Target, an oxidoreductase-like domain-containing protein from Gammaproteobacteria: MKKPDTRTAMARLIGEIRAALPFDAPETRYCGDDCRFCAPKLLAYLESELEEWEQRLADGGRPDFGDLNRLARSARRIHRALQRNGLLPASAADAGQEHDRQTENEP

Starting nanobody, numbered sequentially along the chain: QVQLVETGGGLVQPGGSLRLSCTASGFTYIPFYMTWYRQAPGKQRELVAVIFTSDDSTNYTDSVRGRFTISRDNTKNMVYLQMNSLKPEDTAVYYCNVSGDDSWGQGTQVTVSS

Computed backbone of the complex, before any changes:
């Protein structure tokens, strides 16, 4: 019996990212005045990465685990940025600690 | 800052078993998956196993498939690696990691030798 391969792992990671981030939620239409933070731009960038990988998988592409790590890192950074700006439900954030890239805490 | 502590390594004869443990703390983000890597002397660090946090589905490198089992405790930030039928080529320092984070622990040495 075969275990999931890297193509299956990438497809699963994409699904997890789509479930964890609010790509279509209207409350995430927020950008800072000087465009240093812009939720719709961050989410559009991440969604374009997801769509690119979905297309590569459909074309028979074979990711390596470095590709998974890079996509997960990108998603993690965007998720944290939304969290810091109060644009996510709090329950996903409560397990961890701060300080890796501490700039501003959410109230 | 992510802190990772690996334990459970040791010296074992070929065919033996060990169970590694990893405590992961200090992350403030959703882990999507957690991994075990290993690094043998003179080699680059390589993937051993991955577990996805939503449903505990797993993936293994071919050289350990059927012998190693990754698992986690959902109520704690703990990840385990059950290692059975150990071979000399499994000798390495084993590291856990959270979703490709740049932080690493000290690792735990596994030595398989007669």
């Amino acid at each position: 019996m075969k275990k999931p391969d890297t193509r299956t792992a990438m497809a699963r990671l994409i699904g997890e990212i789509r479930a964890a981030l609010p790509f279509d939620a209207p409350e995430t239409r927020y950008c800072g005045d000087d465009c240093r933070f812009c939720a719709p731009k961050l989410l559009a960038y991440l969604e374009s990465e997801l769509e690119e990988w979905e297309q590569r998988l459909a074309d028979g592409g074979r990711p390596d685990f470095g590709d998974l790590n890079r996509l997960a890192r990108s998603a993690r950074r965007i998720h944290r940025a939304l969290q810091r700006n109060g644009l996510l439900p709090a329950s996903a954030a409560d397990a961890g600690q701060e300080h890796d890239r501490q700039t501003e805490n959410e109230p | 800052q992510v802190q990772l502590v690996e334990t459970g390594g040791g010296l074992v004869q070929p065919g033996g078993s060990l169970r590694l443990s990893c405590t992961a703390s200090g992350f403030t983000y959703i882990p999507f998956y957690m991994t075990w890597y290993r690094q043998a002397p003179g080699k680059q660090r390589e993937l051993v196993a991955v577990i996805f946090t939503s449903d505990d589905s797993t993936n293994y490198t071919d050289s350990v498939r059927g012998r190693f089992t990754i698992s986690r405790d959902n109520t704690k930030n703990m990840v385990y690696l059950q290692m059975n039928s150990l071979k000399p080529e499994d000798t390495a320092v084993y590291y856990c990691n959270v979703s490709g984070d740049d932080s690493w622990g000290q690792g735990t040495q596994v030595t398989v030798s007669s």

Every structure and outcome here was computed by a predictive model; no binding was measured.

## Variant 1: position 28

The substitution p.Thr28Tyr replaced a CDR1 threonine that hydrogen-bonded to target Arg80 and lay against Gln97. It was predicted to be neutral, and the starting design remained the parent. The tyrosine rested against Arg80, perhaps trading a hydrogen bond for packing of similar value.

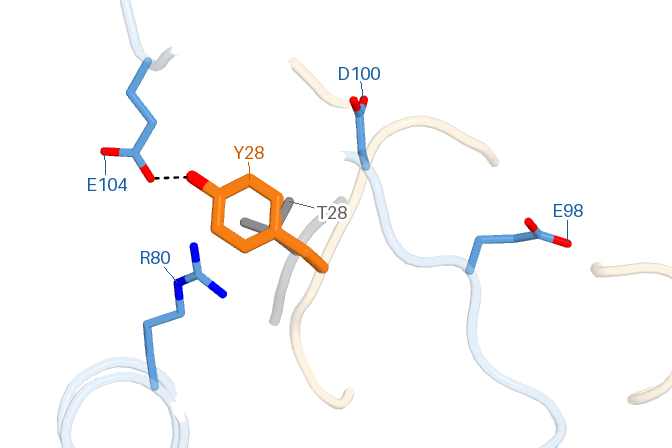
The p.Thr28Tyr site, with the old side chain gray, the new one orange, and target residues, including Arg80, blue. Throughout, dashed lines are the polar contacts of just the one model drawn; the description keeps to bonds found in a majority of the models.

## Variant 2: position 100

In CDR3, p.Gly100Ile added a branched side chain where the backbone hydrogen-bonded to target Arg73. The prediction was strongly deleterious, and the parent was kept. No reliable pose emerged, possibly because the loop needed glycine's small size or unusual backbone freedom.

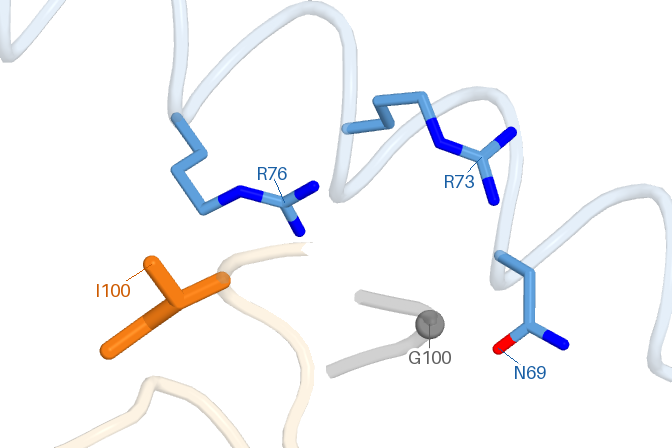
The p.Gly100Ile substitution overlaid on the parent's pose, with target Asn69, Arg73 and Arg76.

## Variant 3: positions 32 and 100

This variant combined p.Phe32His and p.Gly100Ser. Binder Phe32 sat among target Leu13, Glu16, Ile17, Ala75 and Arg76, while the glycine backbone bonded to Arg73. The pair was predicted to be strongly deleterious and was dropped. The complex could not be modelled with confidence. A polar ring in a largely nonpolar site or a less flexible CDR3 could have been responsible.

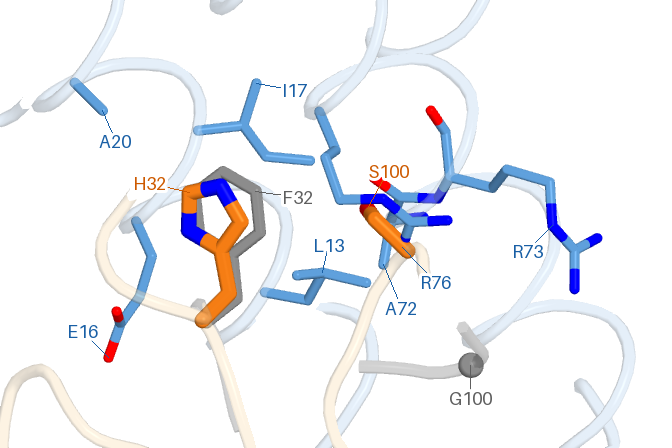
The p.Phe32His and p.Gly100Ser substitutions on the parent's pose, with target Leu13, Ile17, Arg73 and Arg76.

## Variant 4: positions 29 and 33

Two CDR1 tyrosines changed in p.Tyr29Phe and p.Tyr33Lys. The first leaned on target Arg76; the second contacted target Leu13, Phe65, Leu68 and Ala72, and hydrogen-bonded to the Leu68 and Asn69 backbones and the Asn69 side chain. A strongly deleterious prediction left the parent in place. The pose was uncertain. Putting lysine's charge among hydrophobic residues seemed the likelier cause, although neither substitution was tested alone.

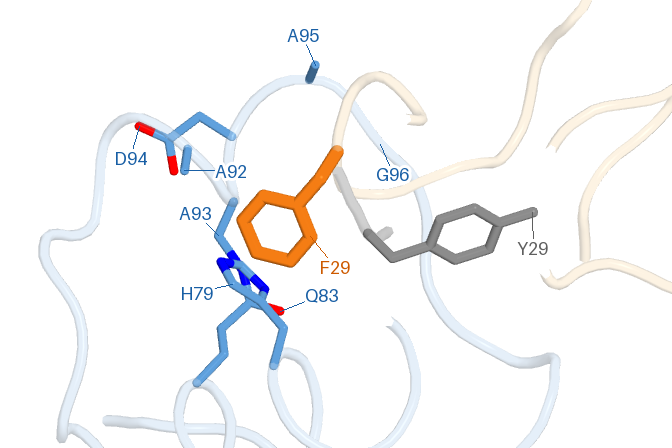
The p.Tyr29Phe substitution on the parent's pose, with target His79 and Gln83.

## Variant 5: position 98

The substitution p.Val98Leu lengthened a CDR3 residue that only grazed target Arg76. Its predicted effect was neutral, and it was not retained. Leucine made the same marginal contact, so the extra carbon apparently added little.

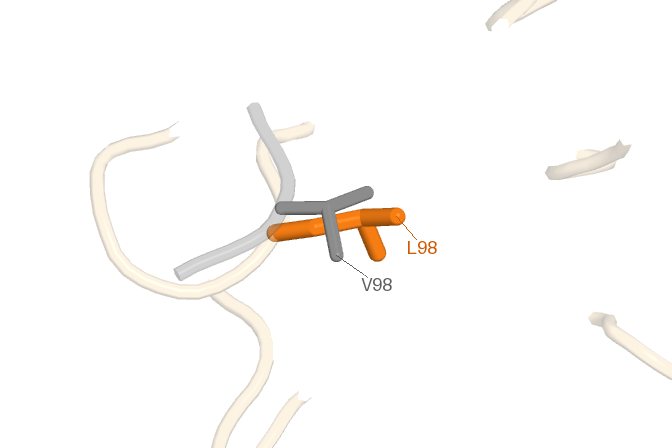
The p.Val98Leu site, with no target residue near enough to draw.

## Variant 6: position 52

In CDR2, p.Phe52Tyr added a hydroxyl to a ring lying against target Ala9, Arg12 and Leu13. This was predicted to be strongly deleterious, so phenylalanine stayed. No dependable pose was found. The hydroxyl may have crowded the target helix or been buried without a hydrogen-bond partner.

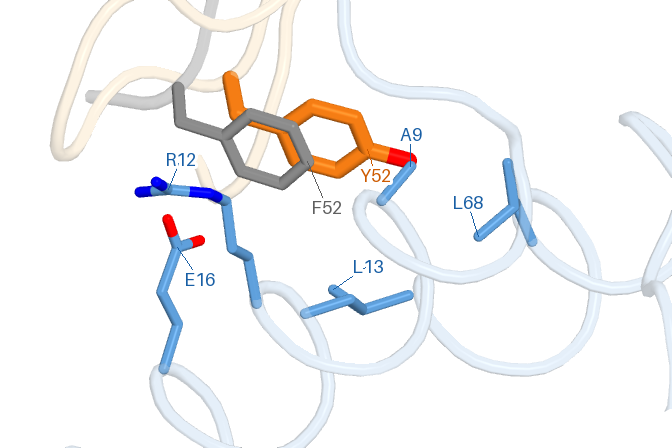
The p.Phe52Tyr site, with target Ala9, Arg12, Leu13, Glu16 and Leu68.

## Variant 7: position 27

With p.Phe27Lys, a CDR1 ring that merely brushed target Gln97 gave way to a flexible, charged side chain. The substitution was predicted to be beneficial, and this variant became the parent. Lysine made no persistent target contact, so the contacts did not explain the gain.

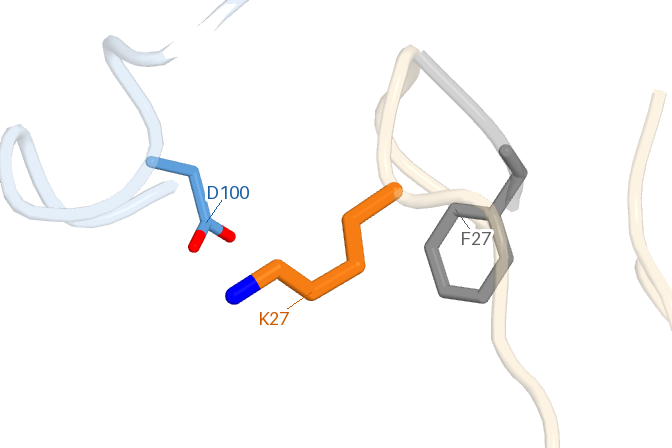
The p.Phe27Lys site, with target Asp100.

## Variant 8: position 52

The substitution p.Phe52Trp enlarged the ring that now met target Ala9, Arg12, Leu13 and Glu16. Predicted to be beneficial, it was carried forward. Tryptophan kept those partners and may have covered the helix more fully, without tyrosine's projecting hydroxyl. Elsewhere, binder Tyr33 gained packing with target Phe65 but lost its Ala72 contact and Leu68 backbone bond, and binder Ser99 lost its backbone bond to target Arg76.

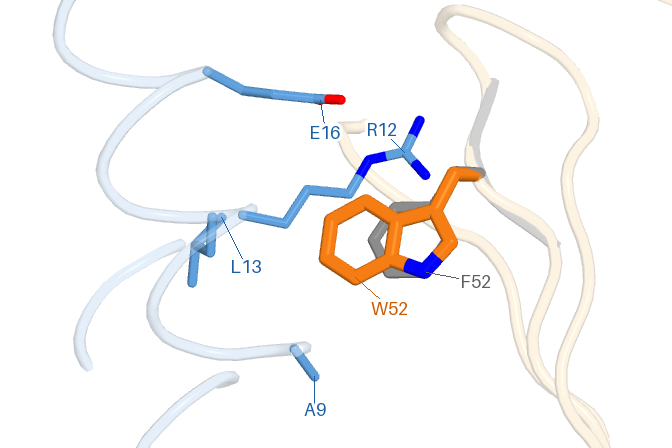
The p.Phe52Trp site, with target Ala9, Arg12, Leu13 and Glu16.

## Variant 9: positions 55 and 101

Together, p.Asp55Trp and p.Asp101Asn removed two negative charges. Binder Asp55 formed a salt bridge with target Arg12, whereas binder Asp101 scarcely reached target Asn69 and Arg73. The prediction was strongly deleterious, and neither was kept. The nanobody could not be placed reliably. Exchanging a salt bridge for a bulky ring was a plausible cause, but the two effects were not separated.

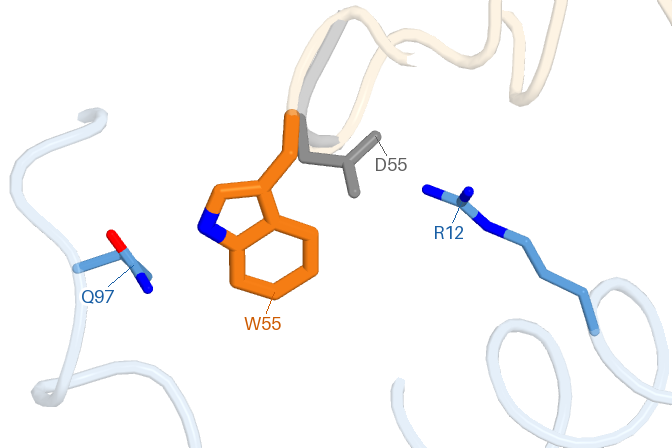
The p.Asp55Trp substitution on the parent's pose, with target Arg12 and Gln97.

## Variant 10: positions 29 and 52

Next, p.Tyr29Asp and p.Trp52Asn replaced two aromatics, the first touching target Arg76 and the second covering Ala9, Arg12, Leu13 and Glu16. The combination was predicted to be strongly deleterious and was discarded. No convincing pose remained. Small polar residues probably could not replace the lost packing at one or both sites.

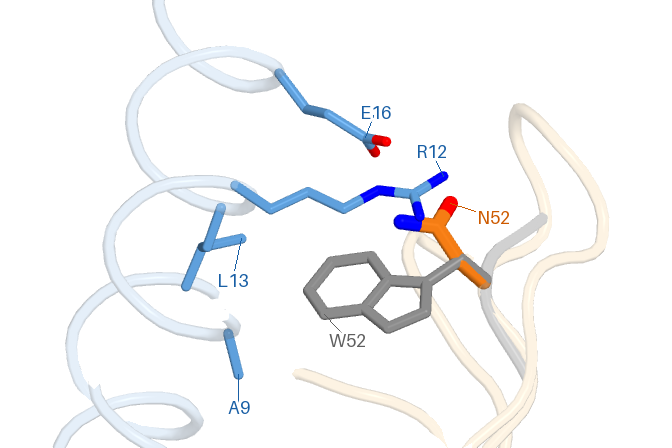
The p.Trp52Asn substitution on the parent's pose, with target Ala9, Arg12, Leu13 and Glu16.

## Variant 11: position 52

On its own, p.Trp52Val shrank the side chain covering that same target patch. The predicted effect was strongly deleterious, and tryptophan stayed. The pose was again uncertain. Hydrophobicity alone seemed insufficient: short, branched valine lacks the reach and flat face of phenylalanine or tryptophan.

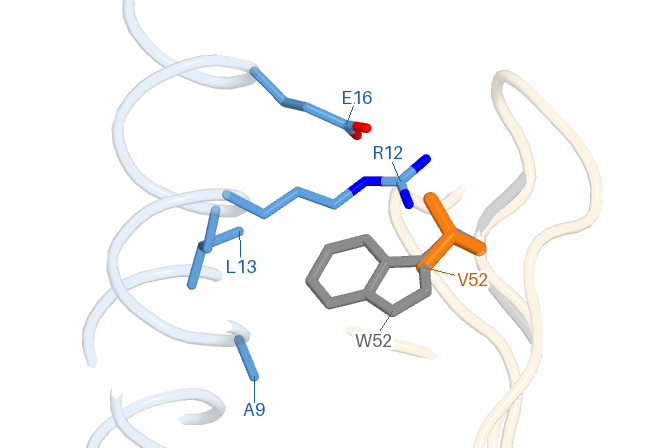
The p.Trp52Val substitution on the parent's pose, with target Ala9, Arg12, Leu13 and Glu16.

## Variant 12: position 102

The substitution p.Asp102Asn neutralized a CDR3 residue that, in this parent, only skimmed target Arg73. It was predicted to be strongly deleterious and was set aside. Asparagine kept that faint contact, but binder Val50 lost its packing with target Phe65, and binder Gly100 its backbone bond to Arg73. Attraction to the arginine may have helped position the loop, with asparagine offering nothing in exchange.

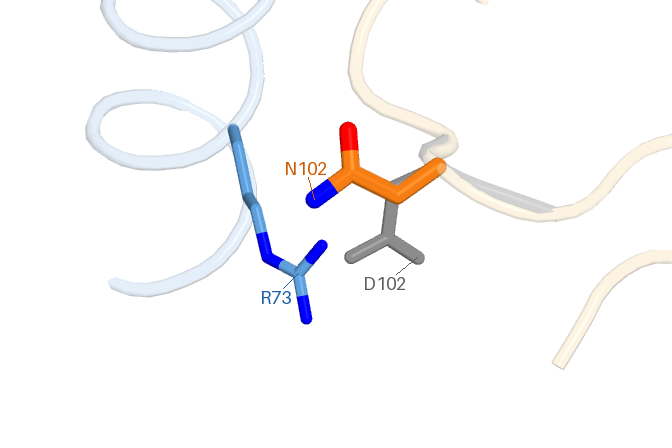
The p.Asp102Asn site, with target Arg73.

## Variant 13: position 28

The substitution p.Thr28Tyr recurred, now in a parent whose threonine had no stable target contact. This time it was predicted to be beneficial and was adopted. Tyrosine also lacked a steady partner, but binder Tyr33 regained target Ala72 and the Leu68 backbone bond, and binder Thr35 gained packing with target Phe65. The benefit appeared indirect and, given variant 1, dependent on the intervening substitutions.

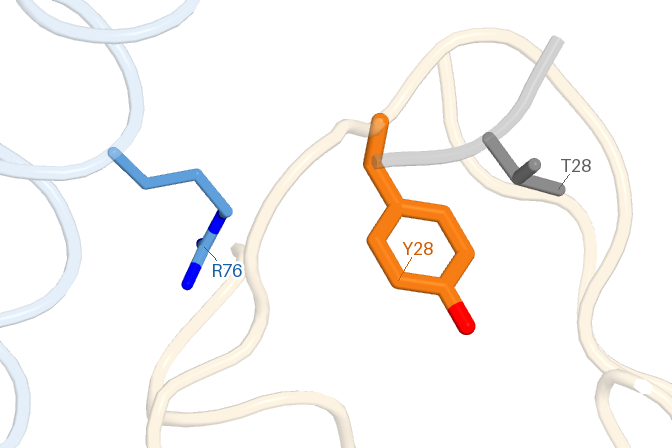
The p.Thr28Tyr site, with target Arg76.

## Variant 14: position 99

In p.Ser99Glu, a longer, acidic residue replaced a CDR3 serine that hydrogen-bonded to target Arg76 through both backbone and side chain. The prediction was strongly deleterious, leaving the parent unchanged. Glutamate formed a salt bridge with Arg76 and touched target Ala72, and binder Tyr29 also met Arg76. However, binder Ile30 lost target His79, and binder Tyr37 and Gly100 lost hydrogen bonds to target Asn69. Accommodating the new ion pair apparently disturbed the wider interface.

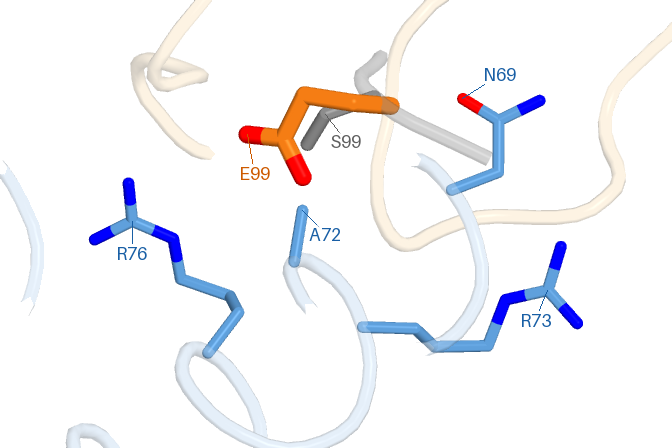
The p.Ser99Glu site, with target Asn69, Ala72, Arg73 and Arg76.

## Variant 15: position 32

Here p.Phe32His alone altered the ring nestled among target Leu13, Glu16, Ile17, Ala72, Ala75 and Arg76. It was predicted to be strongly deleterious and was not kept. No trustworthy pose resulted, suggesting that this groove between helices disfavored a smaller, polar ring. This substitution could have sufficed to explain variant 3.

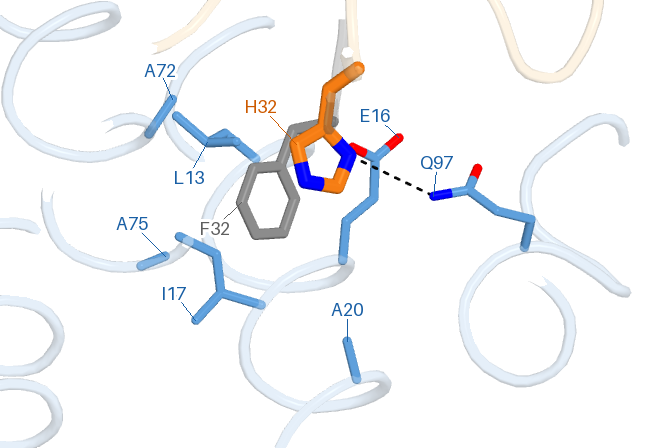
The p.Phe32His site, with target Leu13, Glu16, Ile17, Ala72 and Ala75.

## Variant 16: position 100

The substitution p.Gly100Asn added a polar side chain where the backbone bonded to target Asn69 and Arg73. With a strongly deleterious prediction, it was dropped. Asparagine only brushed target Arg73 and Arg76. Binder Tyr29 gained contact with Arg76, but binder Ser99 lost its bonds to that arginine, and binder Ile30 left target His79. As with isoleucine, the loop seemed poorly able to accommodate a side chain here.

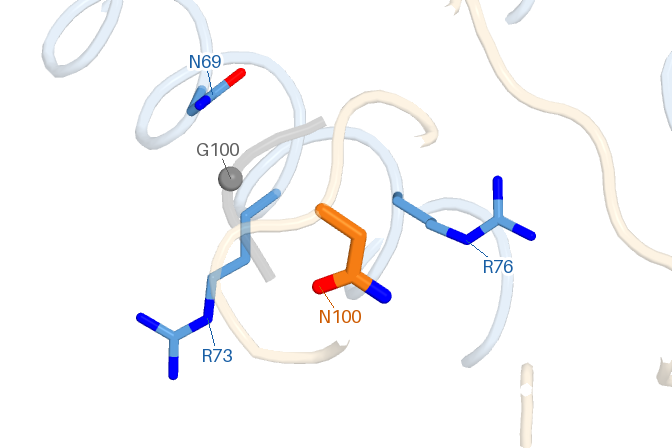
The p.Gly100Asn site, with target Asn69, Arg73 and Arg76.

## Variant 17: positions 29 and 31

This variant paired p.Tyr29Ser with p.Pro31Val in CDR1. The tyrosine lay against target Arg80 and Gln83, and the proline grazed Arg76. The pair was predicted to be beneficial and entered the parent. Serine hydrogen-bonded to target His79 and still touched Arg80, while valine had no lasting contact. The backbone of binder Ile30 gained a bond to Arg76, although binder Ser99 lost its bonds to that residue and binder Gly100 its bond to target Asn69. Removing proline may have let the loop resettle, but neither substitution could be credited alone.

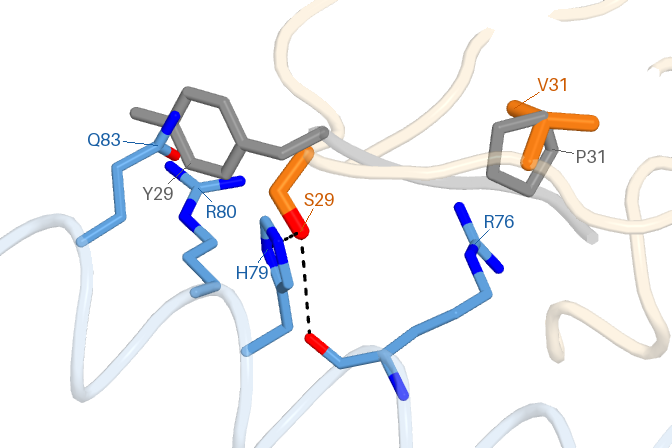
The p.Tyr29Ser and p.Pro31Val sites, with target Arg76, His79, Arg80 and Gln83.

## Variant 18: position 102

With p.Asp102Tyr, an aromatic replaced the aspartate that now formed a salt bridge with target Arg73. The predicted effect was neutral, so aspartate stayed. Tyrosine lay against target Asn69, Arg70 and Arg73, and the pose shifted. Binder Tyr33 exchanged packing with target Leu13 for Leu68, while target Arg76 gained contacts with binder Tyr28 and Ser99 and lost others with Ile30 and Phe32. New packing may have offset the lost charge, as asparagine could not.

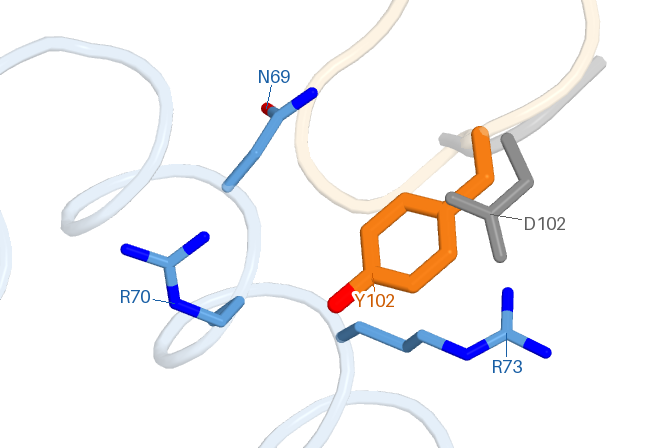
The p.Asp102Tyr site, with target Asn69, Arg70 and Arg73.

## Variant 19: position 32

The substitution p.Phe32Ile put a branched aliphatic side chain where the ring contacted target Leu13, Glu16, Ile17, Ala72, Ala75 and Arg76. It was predicted to be strongly deleterious, and the parent stood. The model settled on no reliable pose. Taken with histidine, this suggested that the groove required both nonpolar character and an aromatic shape.

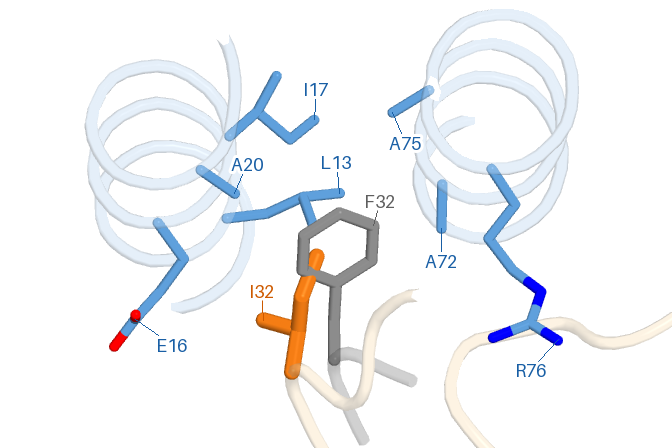
The p.Phe32Ile site, with target Leu13, Ile17, Ala72, Ala75 and Arg76.

## What the predictions favored

The best design was variant 17: QVQLVETGGGLVQPGGSLRLSCTASGKYSIVFYMTWYRQAPGKQRELVAVIWTSDDSTNYTDSVRGRFTISRDNTKNMVYLQMNSLKPEDTAVYYCNVSGDDSWGQGTQVTVSS

It carried p.Phe27Lys, p.Thr28Tyr, p.Tyr29Ser, p.Pro31Val and p.Phe52Trp, and was predicted to be far better than the start, with a confidently modelled interface.

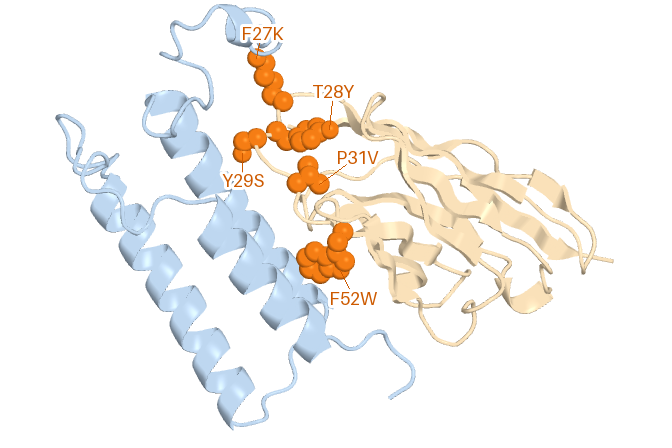
The final complex, with the target pale blue, the nanobody pale orange, and side chains differing from the start as orange spheres.

The predictions favored an aromatic core against the target's helices: binder Phe32 in the groove lined by target Leu13, Ile17, Ala72 and Ala75, and binder Trp52 across target Ala9, Arg12, Leu13 and Glu16. Binder Tyr33, never changed alone, combined packing with hydrogen bonds to target Leu68 and Asn69. Binder Thr35, Leu47 and Val50 joined it around target Phe65.

Around that core, the favored design gave the target's arginines acidic or backbone partners: binder Asp55 for Arg12, Asp102 and the Gly100 backbone for Arg73, and the Ile30 and Val98 backbones for Arg76. Tyrosine was an even trade at binder position 102, and positions 27, 28, 29 and 31 offered room for change, sometimes without direct contact.

The predictions argued against histidine or isoleucine at binder position 32, tyrosine or a small side chain at 52, glutamate at 99, replacing glycine at 100, and removing the charge at 102 without compensating contacts.